# Shaping a nanobody against an SCP domain protein

The target was an SCP domain-containing protein from Flavobacteriaceae, possibly a single domain of it: MKTSLIKYFCAFVLLCTVFSCSKDDDNNTITETPSEVSITDEILKLVNEYRQTKGLEALAKNTTAEQLAADHTRYMISKGNINHDNFDTKFDTLREKENATGMAENVASFYPDARSVVDGWINSEGHRKNIEGNYTHTGIAAIKDESGRYYYTQIFYR

The starting binder was a nanobody (VHH): QVQLVEYGGGSVQAGGYLRLSCVASGSTSNIDVMGWYRQAPGKERELVASIAISGSTYYADSVKGRFTISRDNAKNTVYLQMNSLKPEDTAVYYCAALSLGDDGKEYWGQGTQVTVSS

Folding the sequences together gives this model.
Amino acid sequence: MKTSLIKYFCAFVLLCTVFSCSKDDDNNTITETPSEVSITDEILKLVNEYRQTKGLEALAKNTTAEQLAADHTRYMISKGNINHDNFDTKFDTLREKENATGMAENVASFYPDARSVVDGWINSEGHRKNIEGNYTHTGIAAIKDESGRYYYTQIFYR
Amino acid sequence: QVQLVEYGGGSVQAGGYLRLSCVASGSTSNIDVMGWYRQAPGKERELVASIAISGSTYYADSVKGRFTISRDNAKNTVYLQMNSLKPEDTAVYYCAALSLGDDGKEYWGQGTQVTVSS
């Protein structure tokens, strides 16, 4: 009786069949690079922090705007330049799917990270006005091209 | 109108170091991001490092820990310190700059050759 309990403790720790002390039970996959997801979340966080300093309400994520931002970012990568092409078509999609009554768009490339692109937009009058605008929702994309350069799109709507 | 001129390219043996500089002239007050690309023969151009006016930096994985980008805003100059050079670093290095005031207008230097021999 007493010996089986001691063996159970040793076997639990040294179970060659089941070393339950190992923390690799959930290590069957290496964490992928979440930086692209976290960079867009960081951009939203920084934009909303800035809006709060202006007494503005936080923007909420919207999946339609996120998809439009991602599609436009891939489009700009294919062209090799930033642009606002197809703005009216994107707005038509937001009108149809989200009942939007207004839209704005900020684009950028080359900025190394979320802090730098948000700072760049805030220090540009036209881009800053979009961030400070009367909008309720946003969608953000940040995608690297083949050279390793980020392209960014932020769509705002109300 | 911005012009970029690169300096400091040359030949060095593996394990050596070089320091590139890129001087911007003209209407430089709106330059937000500067950086370095490289292109080896038969390869696509890659972004090596960049630095925003805020001080934020990017490094390609292939150069992290070996290369350091810095800028001197008073001189409108960006630097690339390249340490522990490898033959794989052999390329033409191009300076690039972005002016957000022109809605993201980009400027490019002529490039400078870096050759690392084993």
């Amino acid at each position: 009786m007493k010996t089986s309990l001691i063996k159970y403790f040793c076997a639990f720790v040294l179970l060659c069949t089941v070393f339950s002390c190992s923390k690799d039970d959930d290590n069957n996959t290496i964490t992928e690079t979440p930086s692209e997801v976290s960079i867009t979340d960081e951009i939203l966080k920084l934009v909303n922090e800035y809006r709060q300093t202006k007494g503005l309400e936080a923007l909420a994520k919207n999946t339609t705007a996120e998809q439009l931002a991602a599609d436009h970012t891939r489009y700009m990568i294919s062209k090799g330049n930033i642009n606002h092409d197809n703005f009216d078509t994107k707005f038509d999609t937001l009108r149809e799917k989200e009942n939007a009554t207004g839209m704005a768009e900020n684009v950028a490339s080359f900025y190394p990270d979320a802090r730098s692109v948000v700072d760049g937009w805030i220090n540009s009058e036209g881009h800053r006005k979009n961030i400070e605008g009367n909008y309720t929702h946003t969608g953000i994309a940040a995608i690297k091209d083949e050279s390793g350069r980020y392209y960014y799109t932020q769509i705002f709507y109300r | 109108q911005v012009q970029l001129v690169e300096y400091g390219g040359g030949s060095v043996q593996a394990g050596g170091y070089l320091r590139l500089s890129c001087v911007a002239s003209g209407s430089t007050s709106n330059i937000d991001v500067m950086g370095w690309y490289r292109q080896a023969p038969g390869k696509e151009r890659e972004l090596v490092a960049s630095i925003a006016i805020s001080g934020s930096t990017y490094y390609a994985d292939s150069v992290k820990g070996r290369f350091t980008i810095s800028r001197d805003n008073a001189k409108n100059t960006v630097y690339l310190q390249m340490n522990s050079l490898k033959p794989e670093d052999t390329a033409v290095y191009y300076c690039a700059a972005l002016s957000l005031g022109d809605d993201g207008k980009e400027y490019w230097g002529q490039g400078t050759q870096v050759t690392v021999s084993s």

The site centred on the target's Phe110, Tyr111 and Pro112, a row of ring-shaped side chains in a loop, with its charged Asp113 and Arg149 nearby. All three of the binder's CDR loops took part, as did its framework. Numbering runs sequentially along each chain and follows no antibody scheme.

All structures and binding effects here were inferred by computation, not observed. At each step, a script made one swap in the baseline, the best design so far.

## CDR2 beside the target's Phe110 and Pro112

Ser50Trp, in CDR2, was worth a look because it was predicted to impair binding severely. The serine had rested against the target's Phe110, and with tryptophan no reliable complex emerged. There was probably too little room for the double ring.

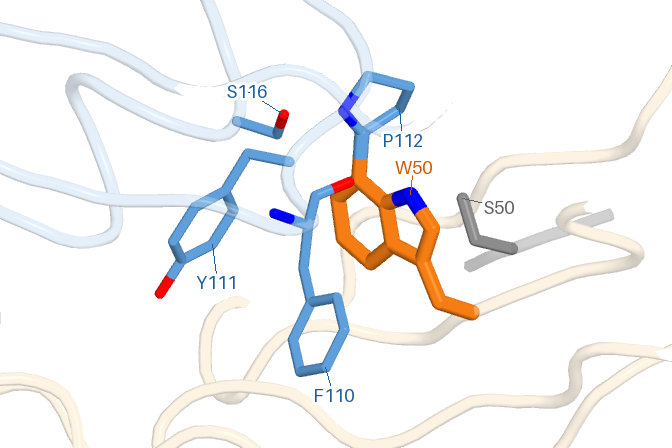
Ser50Trp, with the old side chain in gray, the new one in orange and the target's Phe110, Tyr111, Pro112 and Ser116 in blue. Here and below, any dashes link polar atoms that lie close in one sampled model; the text goes by what most predictions agree on, which may be fewer bonds.

Think of Tyr58Phe, also in CDR2, as a predicted downgrade to binding. Both rings lay against the target's Pro112, so the contacts did not explain why losing the hydroxyl mattered.

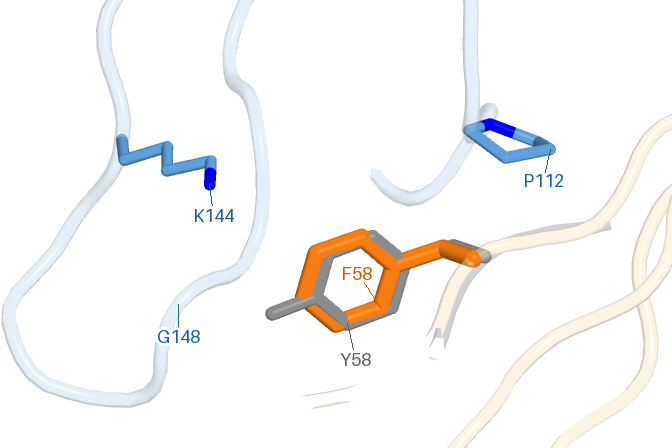
Tyr58Phe beside the target's Pro112, Lys144 and Gly148.

## CDR3 near the target's Ile82 and His127

The binder bearing Asp103Leu was predicted to engage the target more tightly, and it became the baseline. The aspartate had only grazed the target's Ile82, whereas leucine packed against both Ile82 and Asn83. The target's His127 also gained a backbone hydrogen bond with the binder's Asp102 and lost contact with the binder's Leu100. Removing a charge beside a greasy isoleucine may have helped, as may the new packing.

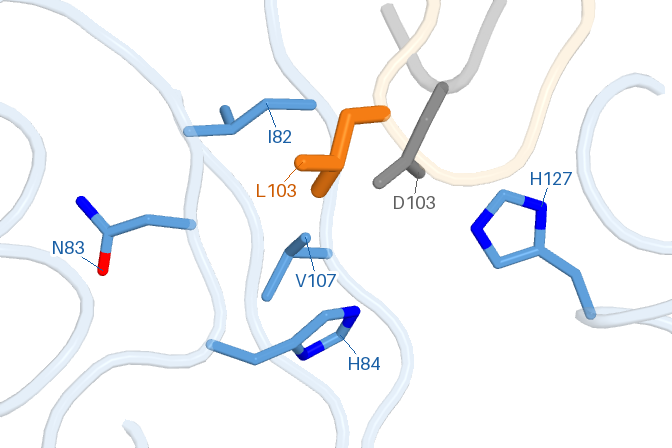
Asp103Leu with the target's Ile82, Asn83, His84, Val107 and His127.

Carrying Leu103Phe, the binder formed a weaker modelled interaction than the new baseline did. Leucine's contacts with the target's Ile82 and Asn83 disappeared, and phenylalanine found no lasting partner. Being hydrophobic was apparently not enough for a large, rigid ring.

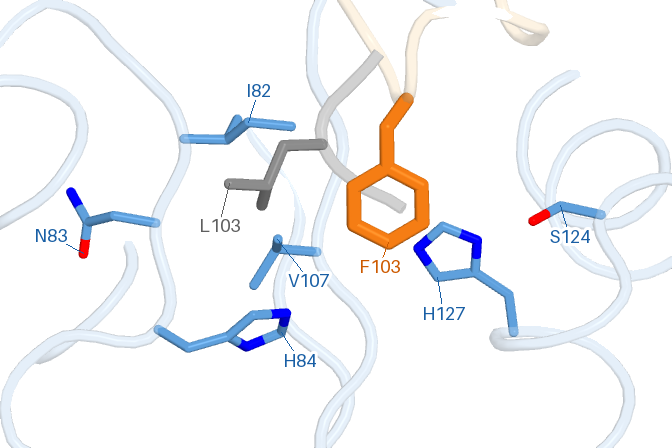
Leu103Phe with target residues including Ile82, Asn83 and His127.

Leu103His merited a look because it reduced predicted binding. Histidine only brushed the target's Ile82, and the binder's Asp102 lost its bond to the target's His127. The binder's Leu100 traded the target's Gly120 for Ala108, Tyr111 and His127. Again, a ring seemed a poor fit at 103.

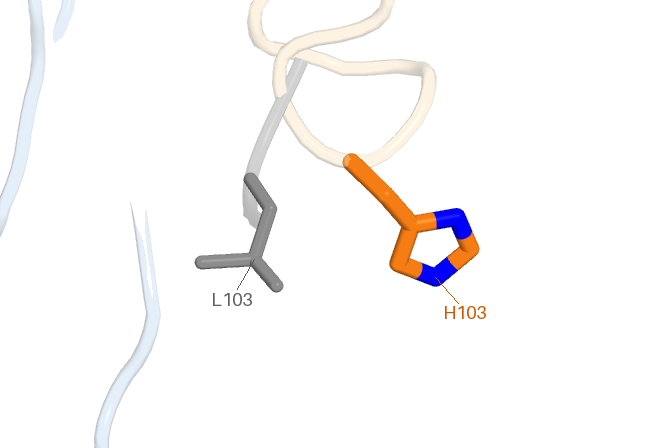
Leu103His, with the old binder laid onto the new pose and no target residue near enough to draw.

Asp102Thr, next door, amounted to a large downgrade in computed binding. The backbone hydrogen bond to the target's His127 vanished, and threonine made no stable contact. The pose shifted, with the binder's Leu103 leaving the target's Ile82 and its Leu100 meeting the target's Tyr111. Threonine branches close to the backbone and may have reshaped the loop.

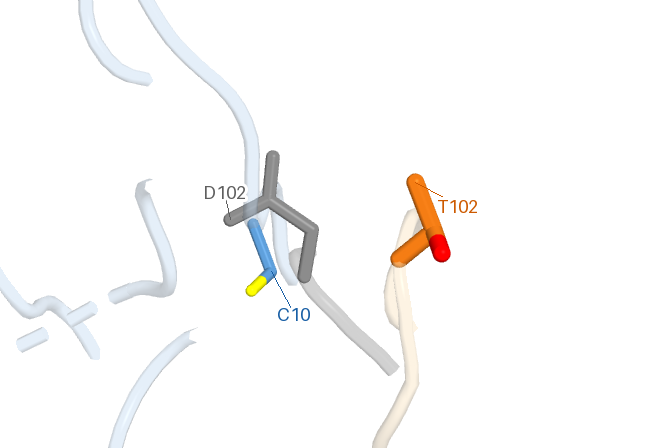
Asp102Thr, with the old binder laid onto the new pose and the target's Cys10 drawn.

## In and around the contact with the target's Tyr111

The binder bearing Ile51Thr, in CDR2, was expected to hold the target about as tightly as the baseline did. Neither residue made steady contact with the target, which probably explained the indifference. Isoleucine stayed.

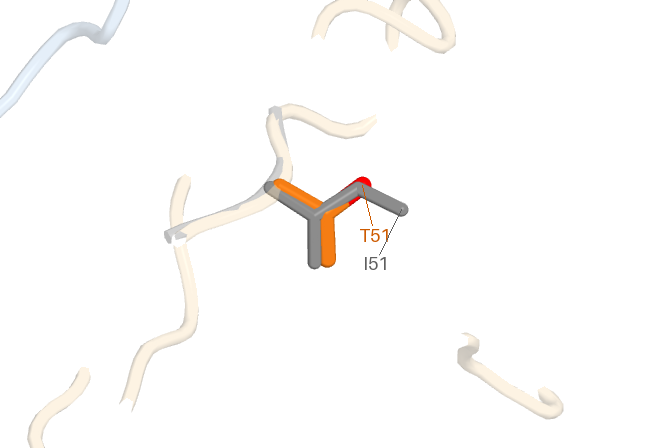
Ile51Thr, with no target residue within drawing range.

Carrying Asp32Thr in CDR1, the binder roughly matched the baseline in predicted binding. Threonine kept both the hydrogen bond and the packing with the target's Tyr111, suggesting that the charge was dispensable. A hydrogen bond also appeared between the binder's Asp102 and the target's His127, but the swap was not kept.

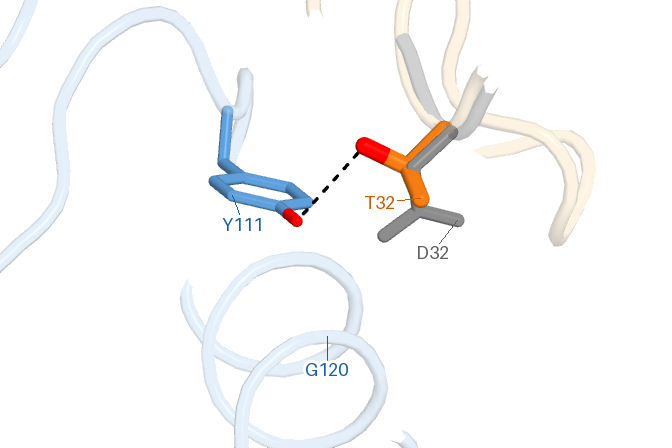
Asp32Thr beside the target's Tyr111 and Gly120.

Leu98Phe, in CDR3, deserved a look because it improved predicted binding. Leucine had touched the target's Phe110 and Tyr111, and phenylalanine kept both while reaching Ser109. A broad aromatic face plausibly suited this aromatic patch.

Elsewhere, the binder's Tyr37, Leu47 and Leu100 gained contacts with the target's Ser147, Phe110 and Ala108, respectively, while Leu100 left the target's Gly120. The hydrogen bonds from the binder's Asp32 and Asp102 to the target's Tyr111 and His127 were lost, so neither seemed essential. Phe98 joined Leu103 in the baseline.

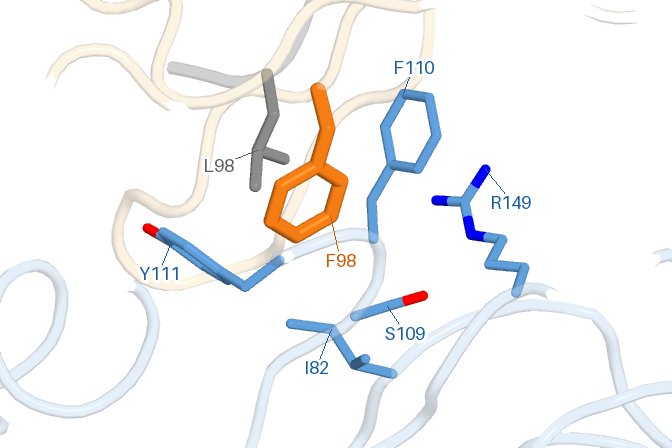
Leu98Phe with the target's Ile82, Ser109, Phe110, Tyr111 and Arg149.

Think of Leu100Val, further along CDR3, as a downgrade to modelled binding. In this baseline, leucine sat against the target's Ala108, Trp121 and His127. Valine kept those and added Tyr111 and Gly120, plus a backbone hydrogen bond to Tyr111. The binder's Asp32 regained its bond to that same tyrosine and its Val33 reached the target's Pro112, although its Tyr37 left the target's Ser147. The contacts did not explain the decline, and having more of them was no guarantee of improvement.

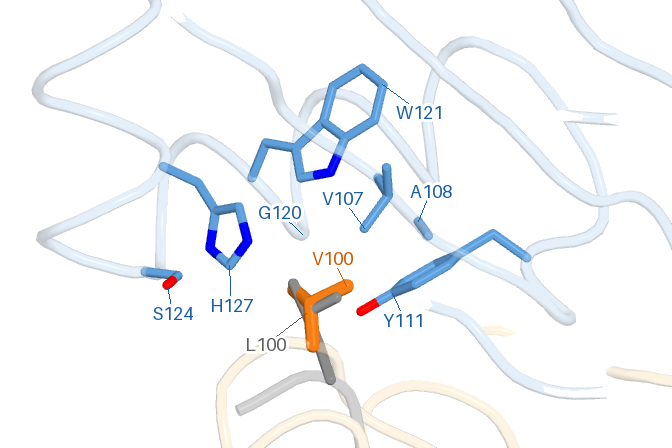
Leu100Val with target residues including Ala108, Tyr111, Gly120, Trp121 and His127.

## From the target's Asp113 across to Trp121

The binder bearing Ser56Met, in CDR2, was predicted to engage the target far less tightly than the baseline did. Serine had hydrogen-bonded to the target's Asp113, and the variant could not be placed with confidence. Methionine has no hydroxyl to offer a carboxylate, and its length may have added to the trouble.

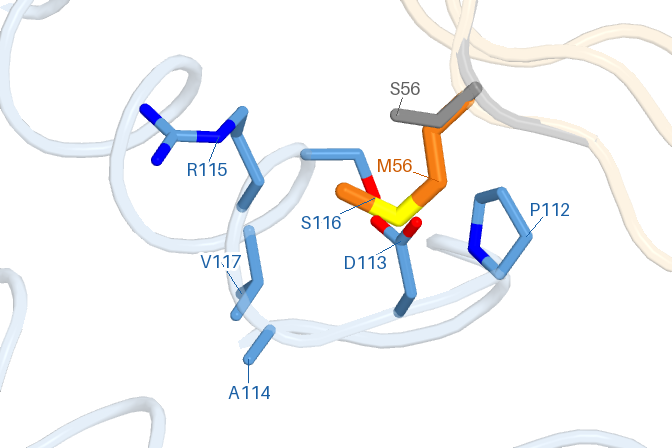
Ser56Met laid onto the earlier design's pose, with the target's Pro112 through Val117.

Carrying Leu100Phe in CDR3, the binder formed a far weaker computed interaction. Leucine's seat against the target's Ala108, Trp121 and His127 gave way to an uncertain pose. Since the smaller valine had also lost ground, this spot seemed to favor leucine's particular size and shape.

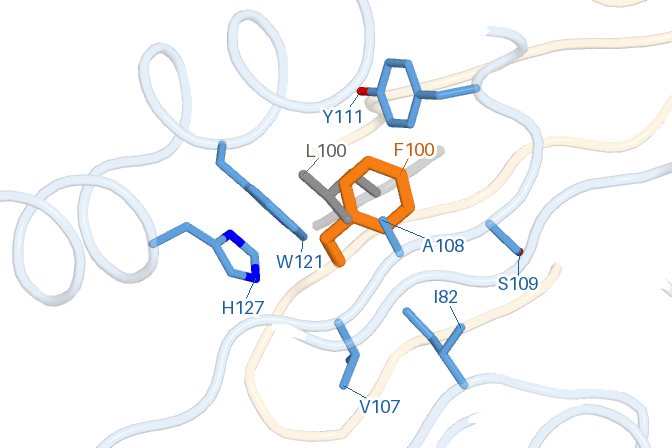
Leu100Phe with target residues including Ala108, Tyr111, Trp121 and His127.

## CDR1 and CDR2 around the target's Pro112

Ala52Arg, in CDR2, was worth examining because it sharply impaired predicted binding. Alanine's methyl group had nestled against the target's Pro112, and with arginine there was no dependable pose. A long, charged side chain was probably ill suited to such a close, nonpolar contact.

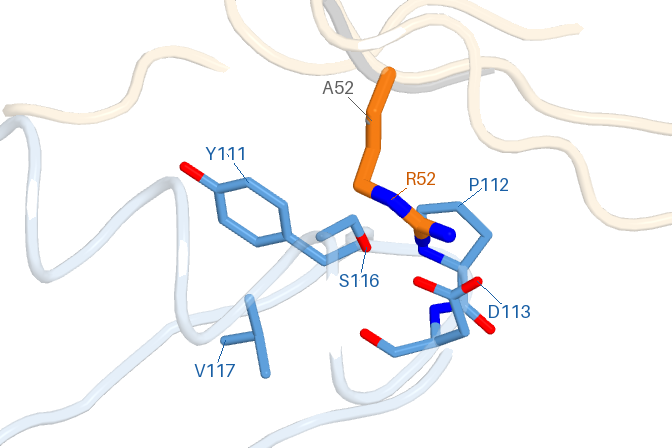
Ala52Arg laid onto the earlier design's pose, near target residues including Tyr111, Pro112 and Asp113.

Val33Ile, in CDR1, came out as a major downgrade to predicted binding. Isoleucine still touched the target's Phe110 and Tyr111, but the pose moved. The binder's Asp32 left the target's Tyr111, and its Tyr37 lost both its contact with the target's Ser147 and its hydrogen bond to Arg149. New contacts from the binder's Leu47 and Glu106 to the target's Pro112 and Phe110, respectively, did not compensate. One extra carbon may have been enough to dislodge a snug fit.

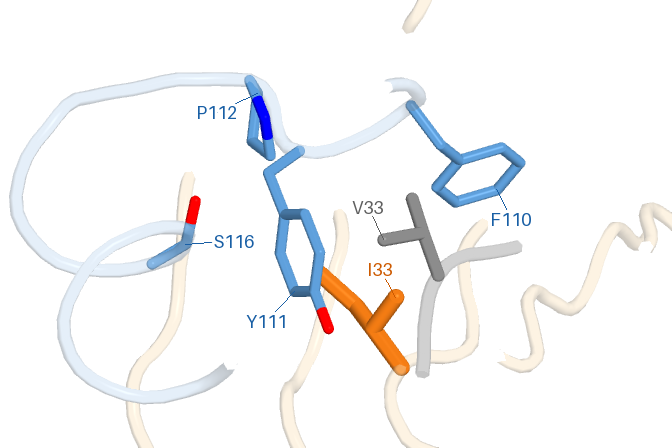
Val33Ile with the target's Phe110, Tyr111, Pro112 and Ser116.

## The rim of the interface

The binder bearing Thr57Val, in CDR2, engaged the target about as tightly as the baseline in the predictions. These similarly shaped residues both merely skimmed the target's Pro112, so the hydroxyl probably mattered little. Threonine stayed.

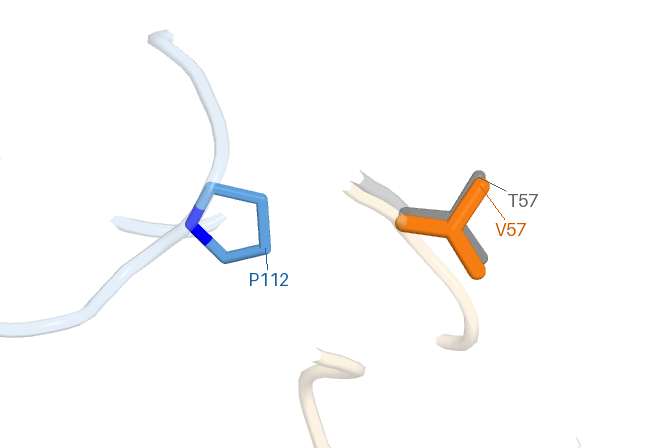
Thr57Val beside the target's Pro112.

Carrying Leu103Ser in CDR3, the binder formed a modelled interaction about equal to the baseline's. With Phe98 present, leucine only grazed the target's Ile82, and serine did the same. The binder's Leu100 gained the target's Gly120, while its Leu47 lost the target's Gly148. The earlier gain at 103 may thus have owed more to removing aspartate than to leucine's packing, or Phe98 may have made that packing less important. Leucine was retained.

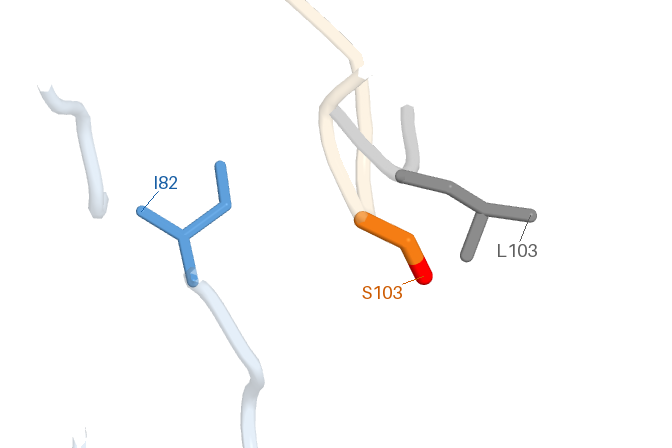
Leu103Ser beside the target's Ile82.

## The whole interface

The best design combined Asp103Leu and Leu98Phe, and it was predicted to bind far better than the start, with a confidently modelled interface: QVQLVEYGGGSVQAGGYLRLSCVASGSTSNIDVMGWYRQAPGKERELVASIAISGSTYYADSVKGRFTISRDNAKNTVYLQMNSLKPEDTAVYYCAAFSLGDLGKEYWGQGTQVTVSS

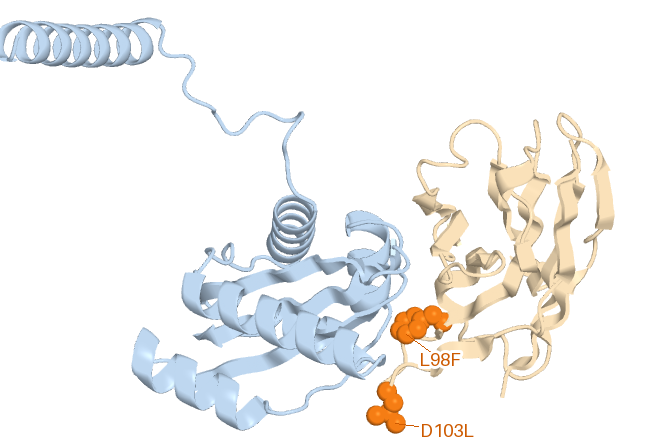
The final complex, with the target in pale blue, the binder in pale orange and the changed side chains, Phe98 and Leu103, as orange spheres.

The predictions favored close packing around the target's Phe110, Tyr111 and Pro112. On the binder, that meant an aromatic Phe98, a compact Val33, small residues at 50 and 52, and tyrosine over phenylalanine at 58. They also favored Leu100 against the target's Ala108, Trp121 and His127, the Ser56 hydroxyl facing the target's Asp113, and aspartate over threonine at 102. The binder's Tyr37, Leu47 and Glu106 held the target's Ser147 to Arg149 stretch, though no swap tested them directly.

Binder position 103 did best with an uncharged, non-aromatic side chain, and positions 32, 51 and 57 each tolerated the one swap tried. Above all, the predictions argued against added bulk at binder positions 33, 50, 52, 56 and 100, where every enlargement tried brought a steep loss.